Edits to a nanobody modelled against a HicB-like antitoxin

The target was the HicB-like antitoxin of toxin-antitoxin system domain-containing protein from Exiguobacterium.

Target sequence: MQKFKYYAVITPDLEDGGFLVRFPDLENVYTEGETLLESVKHAEEVLESMLEVMIDYNDEFSPPSPVSEITIAEGESLVAVEVNVTPKGTTGDFRR

Starting nanobody, numbered sequentially along the chain: QVQLVESGGGLVQAGGSLRLSCAASGRTRSVKIVGWFRQAPGKEREIVGAIFWFNGYAYYADSVRGRVTISRDYAQNTVYLQMNSLKPEDTAVYYCAALKRYGIRALLNPEEVDYWGQGTQVTVSS

This is the structural model for those sequences.
């Protein structure tokens, strides 16, 4: 089991309601939620799932940036997201 | 609350191509991951691949890597399975499956799948 900690940026969706979630260091990892709390839960789930897949595929991905290197716009929230990923990955039959 | 309907199956000659569709209806907003499975006669149902609905990232089983592509049409709530270079060994009923949560490893256990389609038959002749 390996721990990963990335920062997510959560942005209110003023047009459609709810919240959009992105990871500055992981451009292919994003999600959304109806409430702020739901969006944090989804952020944890999507991060864990995408890291599992990328590790199983031996895909490269950026290491987490320190918080001092992350900028957010007015109205956005910055959330630290910590997940645990099994080092050997149970989806080892999947490939790109 | 979510219904999945596969289509596009049929009879095709070896070496040919076929595109399967999985149309989702109902409360589709809750769907996070869509998977494709297949089951040949006398065999266990096996995963073909899966796609994260929101970002389009797709993931494939070793047995089909290089020959299939999974994509989605966000506006039509539809996921496609494009199969190329078909072999008689690809003959199976193909099922679409959906998860309401992230957690791609749930696809390894059929009991963890939230919704199943009815399946579509693909037959590859020599």
């Amino acid at each position: 089991m390996q721990k990963f900690k990335y920062y997510a940026v959560i942005t209110p969706d003023l047009e459609d309601g709810g919240f959009l979630v992105r990871f500055p260091d992981l451009e292919n990892v994003y999600t959304e939620g109806e409430t702020l709390l739901e969006s944090v839960k989804h952020a944890e789930e999507v991060l864990e799932s995408m890291l599992e897949v990328m590790i199983d595929y031996n895909d490269e991905f950026s290491p987490p940036s320190p918080v001092s290197e992350i900028t957010i716009a007015e109205g956005e929230s910055l959330v630290a997201v910590e997940v645990n990923v099994t080092p050997k990955g149970t989806t080892g039959d999947f490939r790109r | 609350q979510v219904q999945l309907v596969e289509s596009g199956g049929g009879l095709v000659q070896a070496g040919g191509s076929l595109r399967l569709s999985c149309a989702a209806s109902g409360r589709t907003r809750s769907v996070k991951i869509v998977g494709w499975f297949r089951q040949a006669p006398g065999k266990e149902r096996e995963i073909v691949g899966a796609i994260f609905w929101f970002n389009g990232y797709a993931y494939y089983a070793d047995s089909v890597r290089g020959r299939v592509t999974i994509s989605r049409d966000y506006a039509q709530n539809t996921v496609y399975l494009q199969m190329n270079s078909l072999k008689p060994e690809d003959t199976a009923v193909y099922y679409c499956a959906a998860l309401k949560r992230y957690g791609i490893r749930a696809l390894l256990n059929p009991e963890e799948v939230d919704y199943w389609g009815q399946g579509t038959q693909v037959t590859v002749s020599s």

Every structure and binding outcome here was computed, and none was measured.

The first candidate carried Asn55Leu in the binder's CDR2. The asparagine had hydrogen-bonded to the backbone of target Asn28 and rested on target Tyr30. Predicted affinity declined from the running best, the starting design, which stayed in place. No reliable pose emerged. Leucine's side chain cannot form hydrogen bonds, so the site probably needed a polar group.

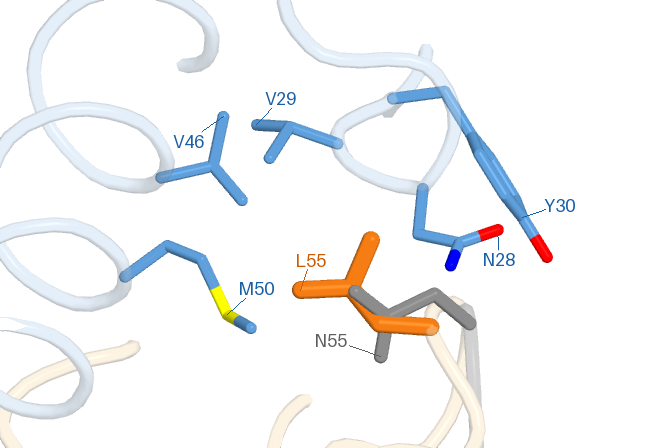
Asn55Leu near target Asn28 and Tyr30, with the old side chain gray, the new one orange and target residues blue. Here and below, any dashes link polar atoms that lie close in one sampled model; the description keeps to bonds found in a majority of the models.

The next candidate combined Phe52Val, Phe54Tyr, Tyr57Arg and Ala58Val in CDR2. Binder Phe52 had lain on target Ser49, Met50 and Val53, and Phe54 on Tyr30 and Thr31. Binder Tyr57 had contacted Met50, Val53 and Arg96 and hydrogen-bonded to Asp59, while Ala58 grazed the target's own Tyr57. In this model, the edits appeared to leave the binder far worse at binding, and they were dropped. The complex could not be placed confidently. Removing aromatic rings from a largely nonpolar helix face was a plausible cause, though no edit could be singled out.

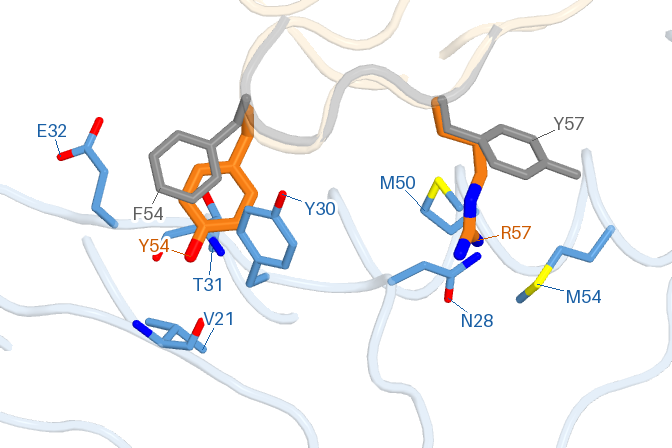
Tyr57Arg and Phe54Tyr, laid onto the earlier design's pose, near target Tyr30, Thr31 and Met50.

Arg29Tyr, Tyr57Ala, Tyr59Gln and Leu108Tyr came next. Binder Arg29 had made no lasting contact, and Tyr57 had spanned target Met50, Val53, Arg96 and Asp59. Binder Tyr59 had rested on target Val53, Tyr57 and Phe94 and hydrogen-bonded to Asp56, while Leu108 lay against Thr91 and Phe94. The prediction was that this binder might well bind far less avidly, and it was set aside. Its pose was uncertain. Losing the CDR2 tyrosines may have uncovered the surface around target Val53, but the other edits could have contributed.

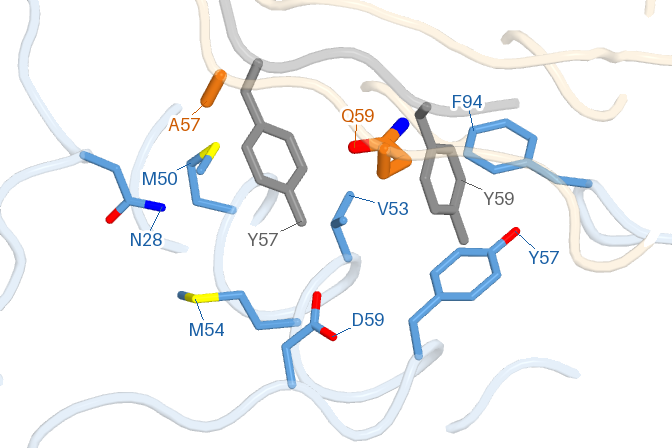
Tyr59Gln and Tyr57Ala near target Met50, Val53, Tyr57 and Asp59.

Tyr102Glu changed a CDR3 residue that had hydrogen-bonded to target Thr31 and packed against Thr31, Glu45 and Val46. The modelled interface was plausibly more stable, and this candidate became the running best. Glutamate kept those contacts, and its backbone now hydrogen-bonded to target Glu45 and Ser49. Binder Arg101 also settled against Glu45, and Ile104 against Ser49. A slimmer side chain that still reached Thr31 may have let the loop sit closer to the helix, despite the nearby negative charge.

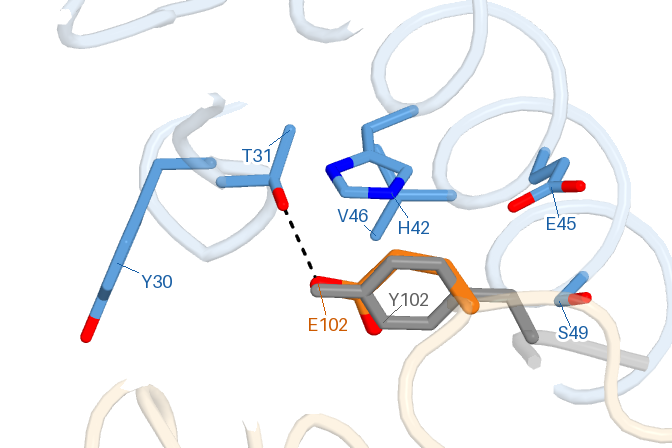
Tyr102Glu among target Thr31, His42, Glu45, Val46 and Ser49.

Lys32Arg altered a CDR1 lysine that had lain against target Glu32 in a salt bridge. Predicted affinity fell below the running best, so lysine stayed. Arginine kept the bridge but packed against target His42 instead. The backbone hydrogen bond to target Tyr30 passed from binder Phe54 to Asn55, binder Tyr57 left Met54, and Arg101 left Glu45. The bulkier charged group may have nudged the neighbouring loops out of position.

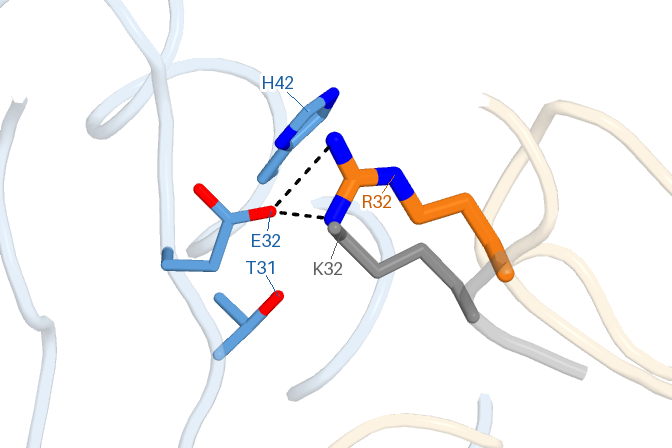
Lys32Arg near target Thr31, Glu32 and His42.

The following candidate joined Arg101Ser, Gly103Arg, Ile104Leu and Leu108Asp in CDR3. Binder Arg101 had rested on target Glu45, and Gly103 had brushed Glu45 and Ser49. Ile104 had contacted Ser49 and Thr91, hydrogen-bonding to Ser49 through its backbone, and Leu108 had skimmed Thr90. In this model, the binder appeared better at binding, and all four edits entered the running best. Arg103 took over the packing on target Glu45, while Leu104 kept the backbone bond and reached Phe94. Ser101 and Asp108 made only glancing contact. Binder Arg105 gained packing on Glu52 and a hydrogen bond to the Thr86 backbone. The loop may have fitted better as a whole, but the credit could not be divided.

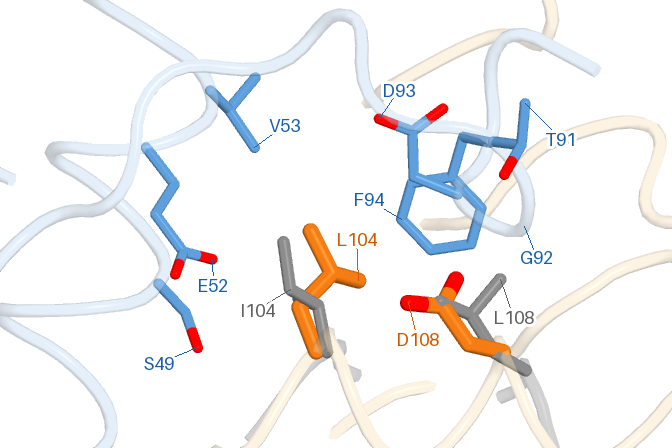
Ile104Leu and Leu108Asp near target Ser49, Asp93 and Phe94.

Tyr57Phe, Ser101Asn, Glu102Ile and Leu107Ile were then made together. Binder Tyr57 had covered target Met50, Val53 and Met54 and hydrogen-bonded to Asp59, and Ser101 had grazed Glu45. Glu102 had linked Thr31 to the helix, and Leu107 had touched Phe94. By prediction, this binder might well bind far less avidly, and it was discarded. No dependable pose was found. Isoleucine's branched, nonpolar side chain could not hydrogen-bond to Thr31, making position 102 a reasonable but unproven suspect.

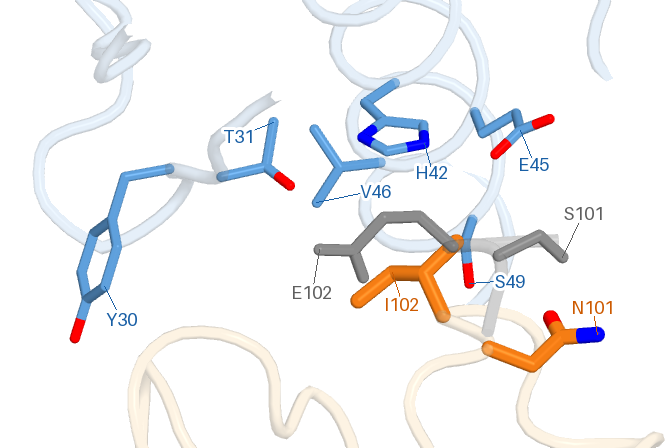
Glu102Ile and Ser101Asn near target Thr31, Glu45 and Val46.

Tyr57Phe alone removed the hydroxyl from the binder ring that had covered target Met50, Val53 and Met54 and bonded to Asp59. The modelled interface was plausibly about as stable as before, and tyrosine was retained. Phenylalanine stayed on Met50 and Val53 but lost the other contacts, while binder Arg105 gained one with target Phe94. The ring seemed to matter more than the hydrogen bond, and this edit by itself did not explain the preceding decline.

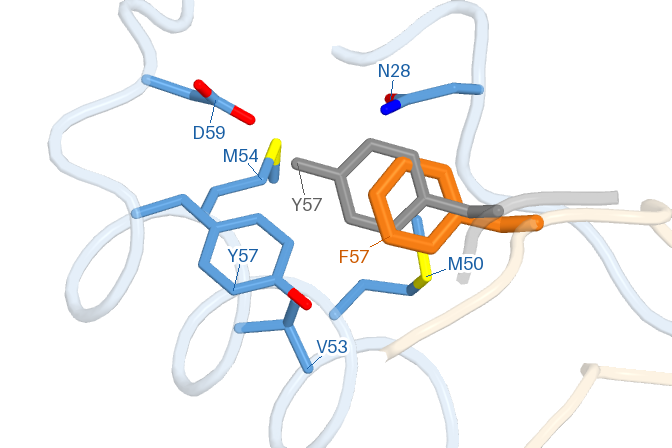
Tyr57Phe beside target Met50, Val53, Met54 and Asp59.

Leu104Ser replaced a binder side chain that had leaned on target Phe94 while its backbone bonded to Ser49. Predicted affinity dropped from the running best, and leucine remained. Serine kept the backbone bond and added a side-chain hydrogen bond to Ser49, but no longer reached Phe94. Elsewhere, binder Asp108 gained a salt bridge with target Lys88, and binder Arg27 lost one with Glu34. The new polar contacts apparently did not repay the lost hydrophobic packing.

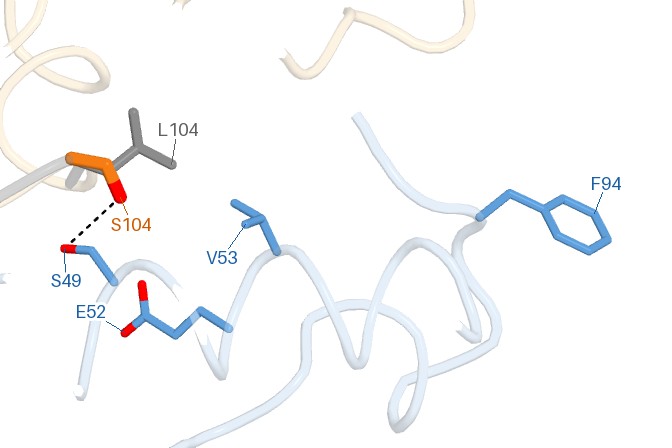
Leu104Ser near target Ser49, Val53 and Phe94.

Another candidate brought together Phe52Asp, Asn55Phe, Ser101Arg and Asp108Tyr. Binder Phe52 had covered target Val46, Ser49 and Met50, and Asn55 had bonded to the Asn28 backbone while resting on Tyr30. Ser101 had only brushed Glu45, and Asp108 the stretch from Gly92 to Phe94. In this model, the binder appeared far worse at binding, and the edits were abandoned. The prediction settled on no trustworthy pose. Placing a charge on a nonpolar patch and removing the polar group at position 55 were both likely costs, though neither was isolated here.

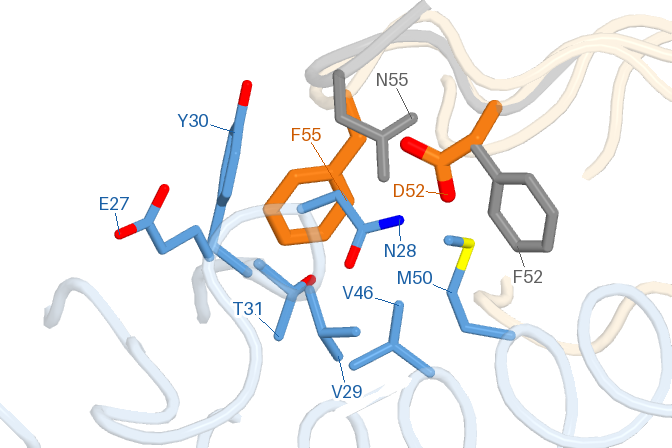
Asn55Phe and Phe52Asp, laid onto the earlier design's pose, near target Asn28, Tyr30, Val46 and Met50.

Ser101Arg, Glu102Tyr, Leu104Ile and Asp108Leu restored starting residues in CDR3. Binder Ser101 and Asp108 had hardly met the target, Glu102 had engaged target Thr31, Glu45, Val46 and Ser49, and Leu104 had contacted Ser49 and Phe94. The model suggested that this binder might well bind far less avidly, so the running best stood. Tyr102 lacked the backbone bond to target Glu45, and Ile104 moved from Phe94 to Val53. Arg101 formed a salt bridge with Glu45 but approached the like-charged Lys41. Leu108 gained packing on Thr90 and Phe94, and binder Phe54 shifted from Glu32 toward Val29, Val46 and Met50. Added contacts seemingly could not offset a poorer seating of CDR3.

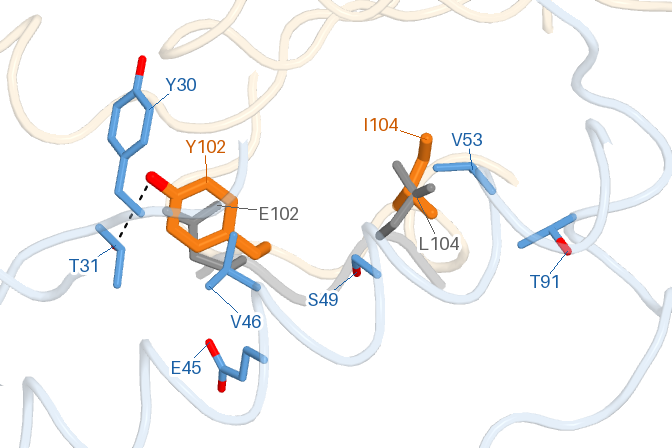
Glu102Tyr and Leu104Ile near target Thr31, Glu45, Ser49 and Val53.

Tyr59His changed a binder ring that had packed against target Val53, Asp56, Tyr57 and Phe94 and hydrogen-bonded to Asp56. The computed interface was plausibly about as stable as before, and the edit was not adopted. Histidine preserved everything except the packing on Asp56. A smaller ring with a hydrogen-bond donor apparently served the same purpose.

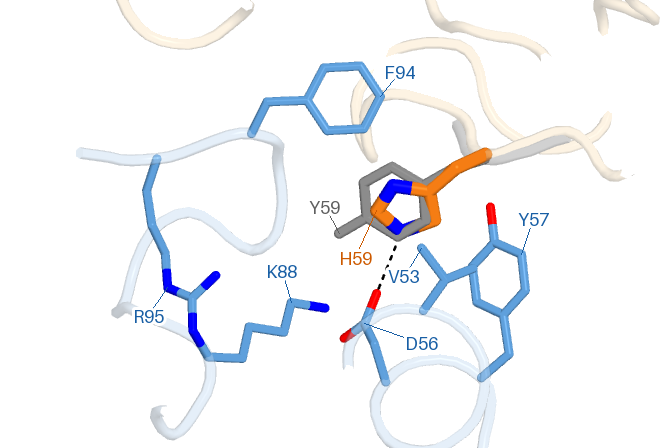
Tyr59His among target Val53, Asp56, Tyr57 and Phe94.

Phe52Ile replaced the binder ring lying across target Val46, Ser49 and Met50. Predicted affinity declined from the running best, which kept phenylalanine. Isoleucine touched only Met50, although binder Leu104 gained packing on Ser49. Hydrophobic character alone seemed insufficient, probably because the patch needed the reach of a broad ring.

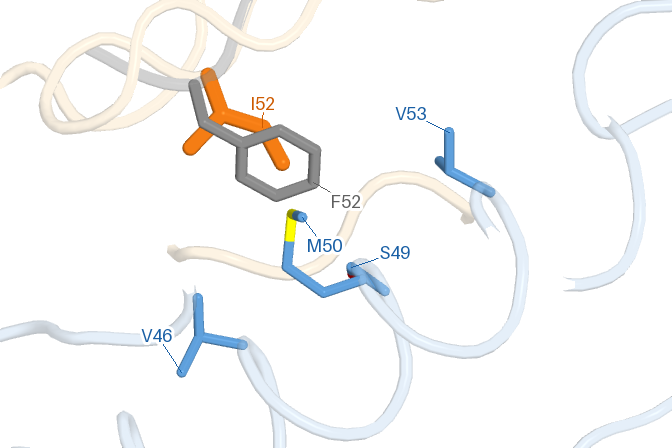
Phe52Ile against target Val46, Ser49 and Met50.

Phe54Leu altered a binder residue that had packed against target Tyr30 and Glu32, with a backbone hydrogen bond to Tyr30. In this model, the edit appeared to leave the binder better at binding, and it joined the running best. Leucine kept the Tyr30 contacts and exchanged Glu32 for Thr31. A smaller hydrophobic group may have fitted this strand more comfortably, though so modest a change in contacts explained little.

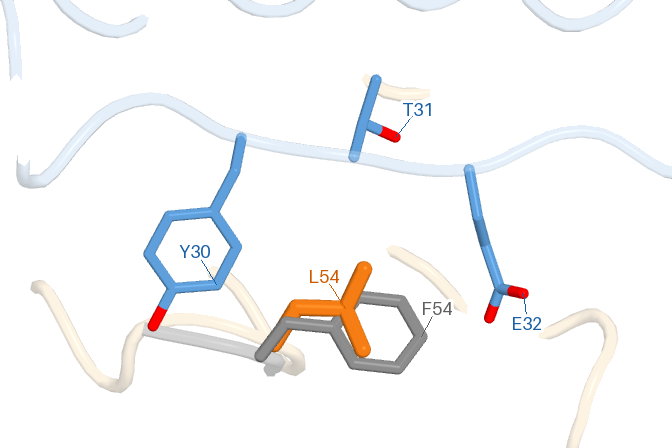
Phe54Leu beside target Tyr30, Thr31 and Glu32.

Tyr57Phe, Glu102Gly, Asp108Leu and Glu111Asp formed the next candidate. Binder Tyr57 had contacted target Met50, Val53 and Asp59, and Glu102 had engaged Thr31, Glu45, Val46 and Ser49. Asp108 had skimmed the loop around target Asp93, and Glu111 had no persistent partner. As modelled, this binder might well bind less avidly, and it was not kept. Gly102 retained the backbone bonds but lost every side-chain contact. Phe57 lost the bond to Asp59, Leu108 met Asp93, and Asp111 stayed free. Binder Arg65 gained a salt bridge with target Asp56, but Arg29 lost its bonds to the Asp16 and Gly17 backbones, and Lys32 its bridge to Glu32. The missing glutamate and loosened CDR1 were plausible contributors.

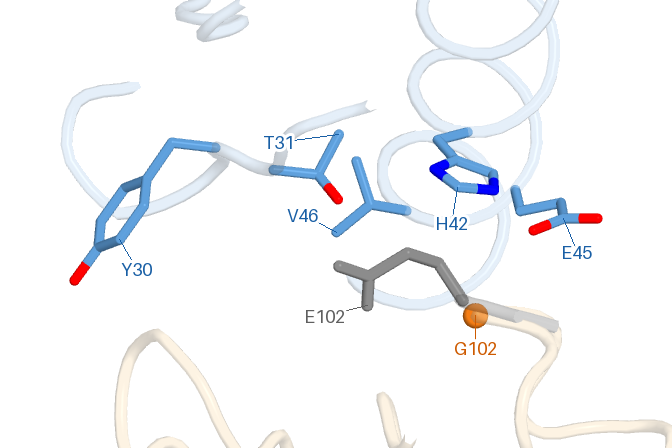
Glu102Gly near target Thr31, Glu45 and Val46.

Arg29Tyr, Leu54Trp, Glu102Gln and Arg105Asp followed. Binder Arg29 had bonded to the backbones of target Asp16 and Gly17 and formed a salt bridge with Glu32. Leu54 had lain on Tyr30 and Thr31, Glu102 had joined Thr31 to the helix, and Arg105 had paired with Glu52 while touching Thr90. The modelled interface was plausibly far less stable, and the running best was unchanged. The pose shifted, leaving binder Tyr29 and Asp105 without steady contacts. Trp54 traded target Thr31 for Val46 and Met50, while Phe52 left Val46. Gln102 still bonded to Thr31 and Ser49 but lost Glu45. Removing arginines from an acidic surface probably hurt, although the edits could not be separated.

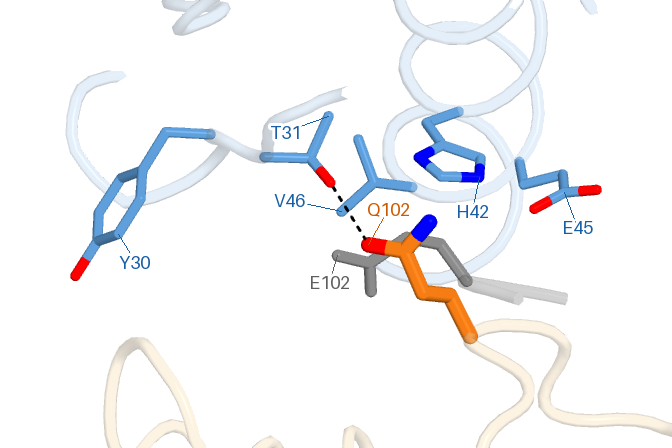
Glu102Gln near target Thr31, Glu45 and Val46.

Arg103Tyr replaced a binder arginine that had rested on target Glu45. Predicted affinity showed no clear departure from the running best, and arginine stayed. Tyrosine packed against the same residue, suggesting that this contact did not depend on positive charge.

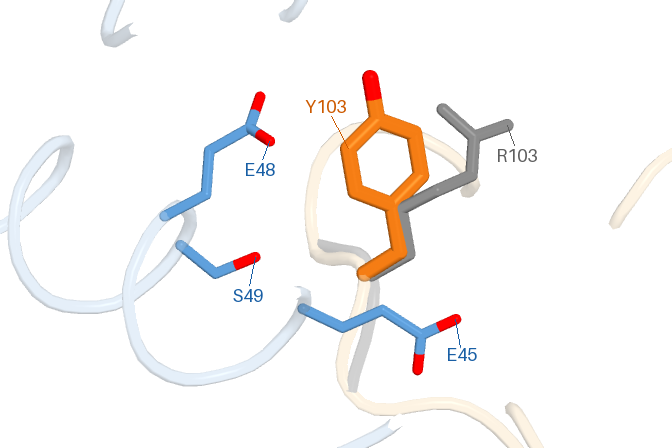
Arg103Tyr near target Glu45, Glu48 and Ser49.

Arg103Lys changed the same binder residue lying on target Glu45. In this model, the binder appeared no better or worse at binding, and the edit was not taken up. Lysine also packed against Glu45, while binder Arg105 came near the like-charged target Lys88. The position seemed to accept quite different large side chains.

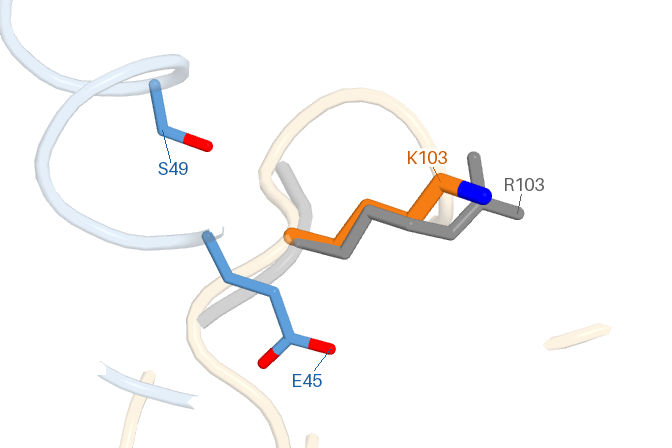
Arg103Lys near target Glu45 and Ser49.

The best design overall carried Phe54Leu, Arg101Ser, Tyr102Glu, Gly103Arg, Ile104Leu and Leu108Asp. It was predicted to bind far better than the starting nanobody, with a confidently modelled interface.

Final sequence: QVQLVESGGGLVQAGGSLRLSCAASGRTRSVKIVGWFRQAPGKEREIVGAIFWLNGYAYYADSVRGRVTISRDYAQNTVYLQMNSLKPEDTAVYYCAALKSERLRALDNPEEVDYWGQGTQVTVSS

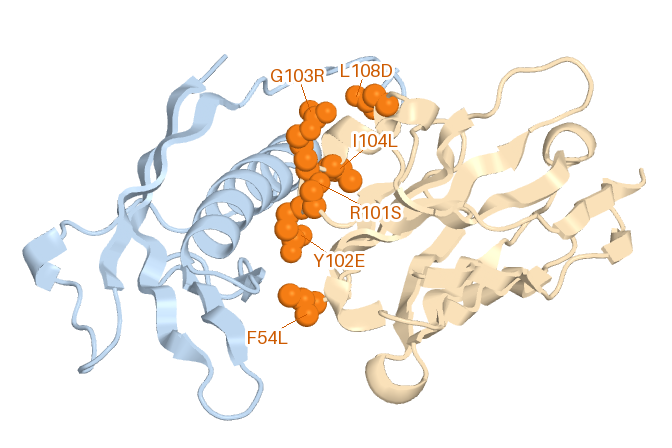
The whole final complex, with the target pale blue, the binder pale orange and side chains that differ from the start as orange spheres.

The predictions favored a binder that covered the target helix from Glu45 to Tyr57 while holding the strand at Tyr30 and Thr31. On the helix, they favored rings at binder positions 52, 57 and 59, with phenylalanine preferred over isoleucine at 52, phenylalanine tolerated at 57 and histidine at 59. Toward the strand, they favored leucine at 54 and asparagine at 55, the latter bonding to the target Asn28 backbone. In CDR3, they favored glutamate at 102, reaching target Thr31 while its backbone bonded to the helix, and leucine at 104 against Phe94. Position 103 accepted arginine, lysine or tyrosine. Binder Arg29 and Lys32 paired with target Glu32, and Arg105 with Glu52, though neither arginine was tested alone.

Single edits argued against arginine at 32, isoleucine at 52, leucine at 55, serine at 104, and a return to phenylalanine at 54 or tyrosine at 102. Combined edits warned, less specifically, against stripping the CDR2 rings, placing charge on the patch around target Met50, or removing the binder's positive partners for the target's glutamates.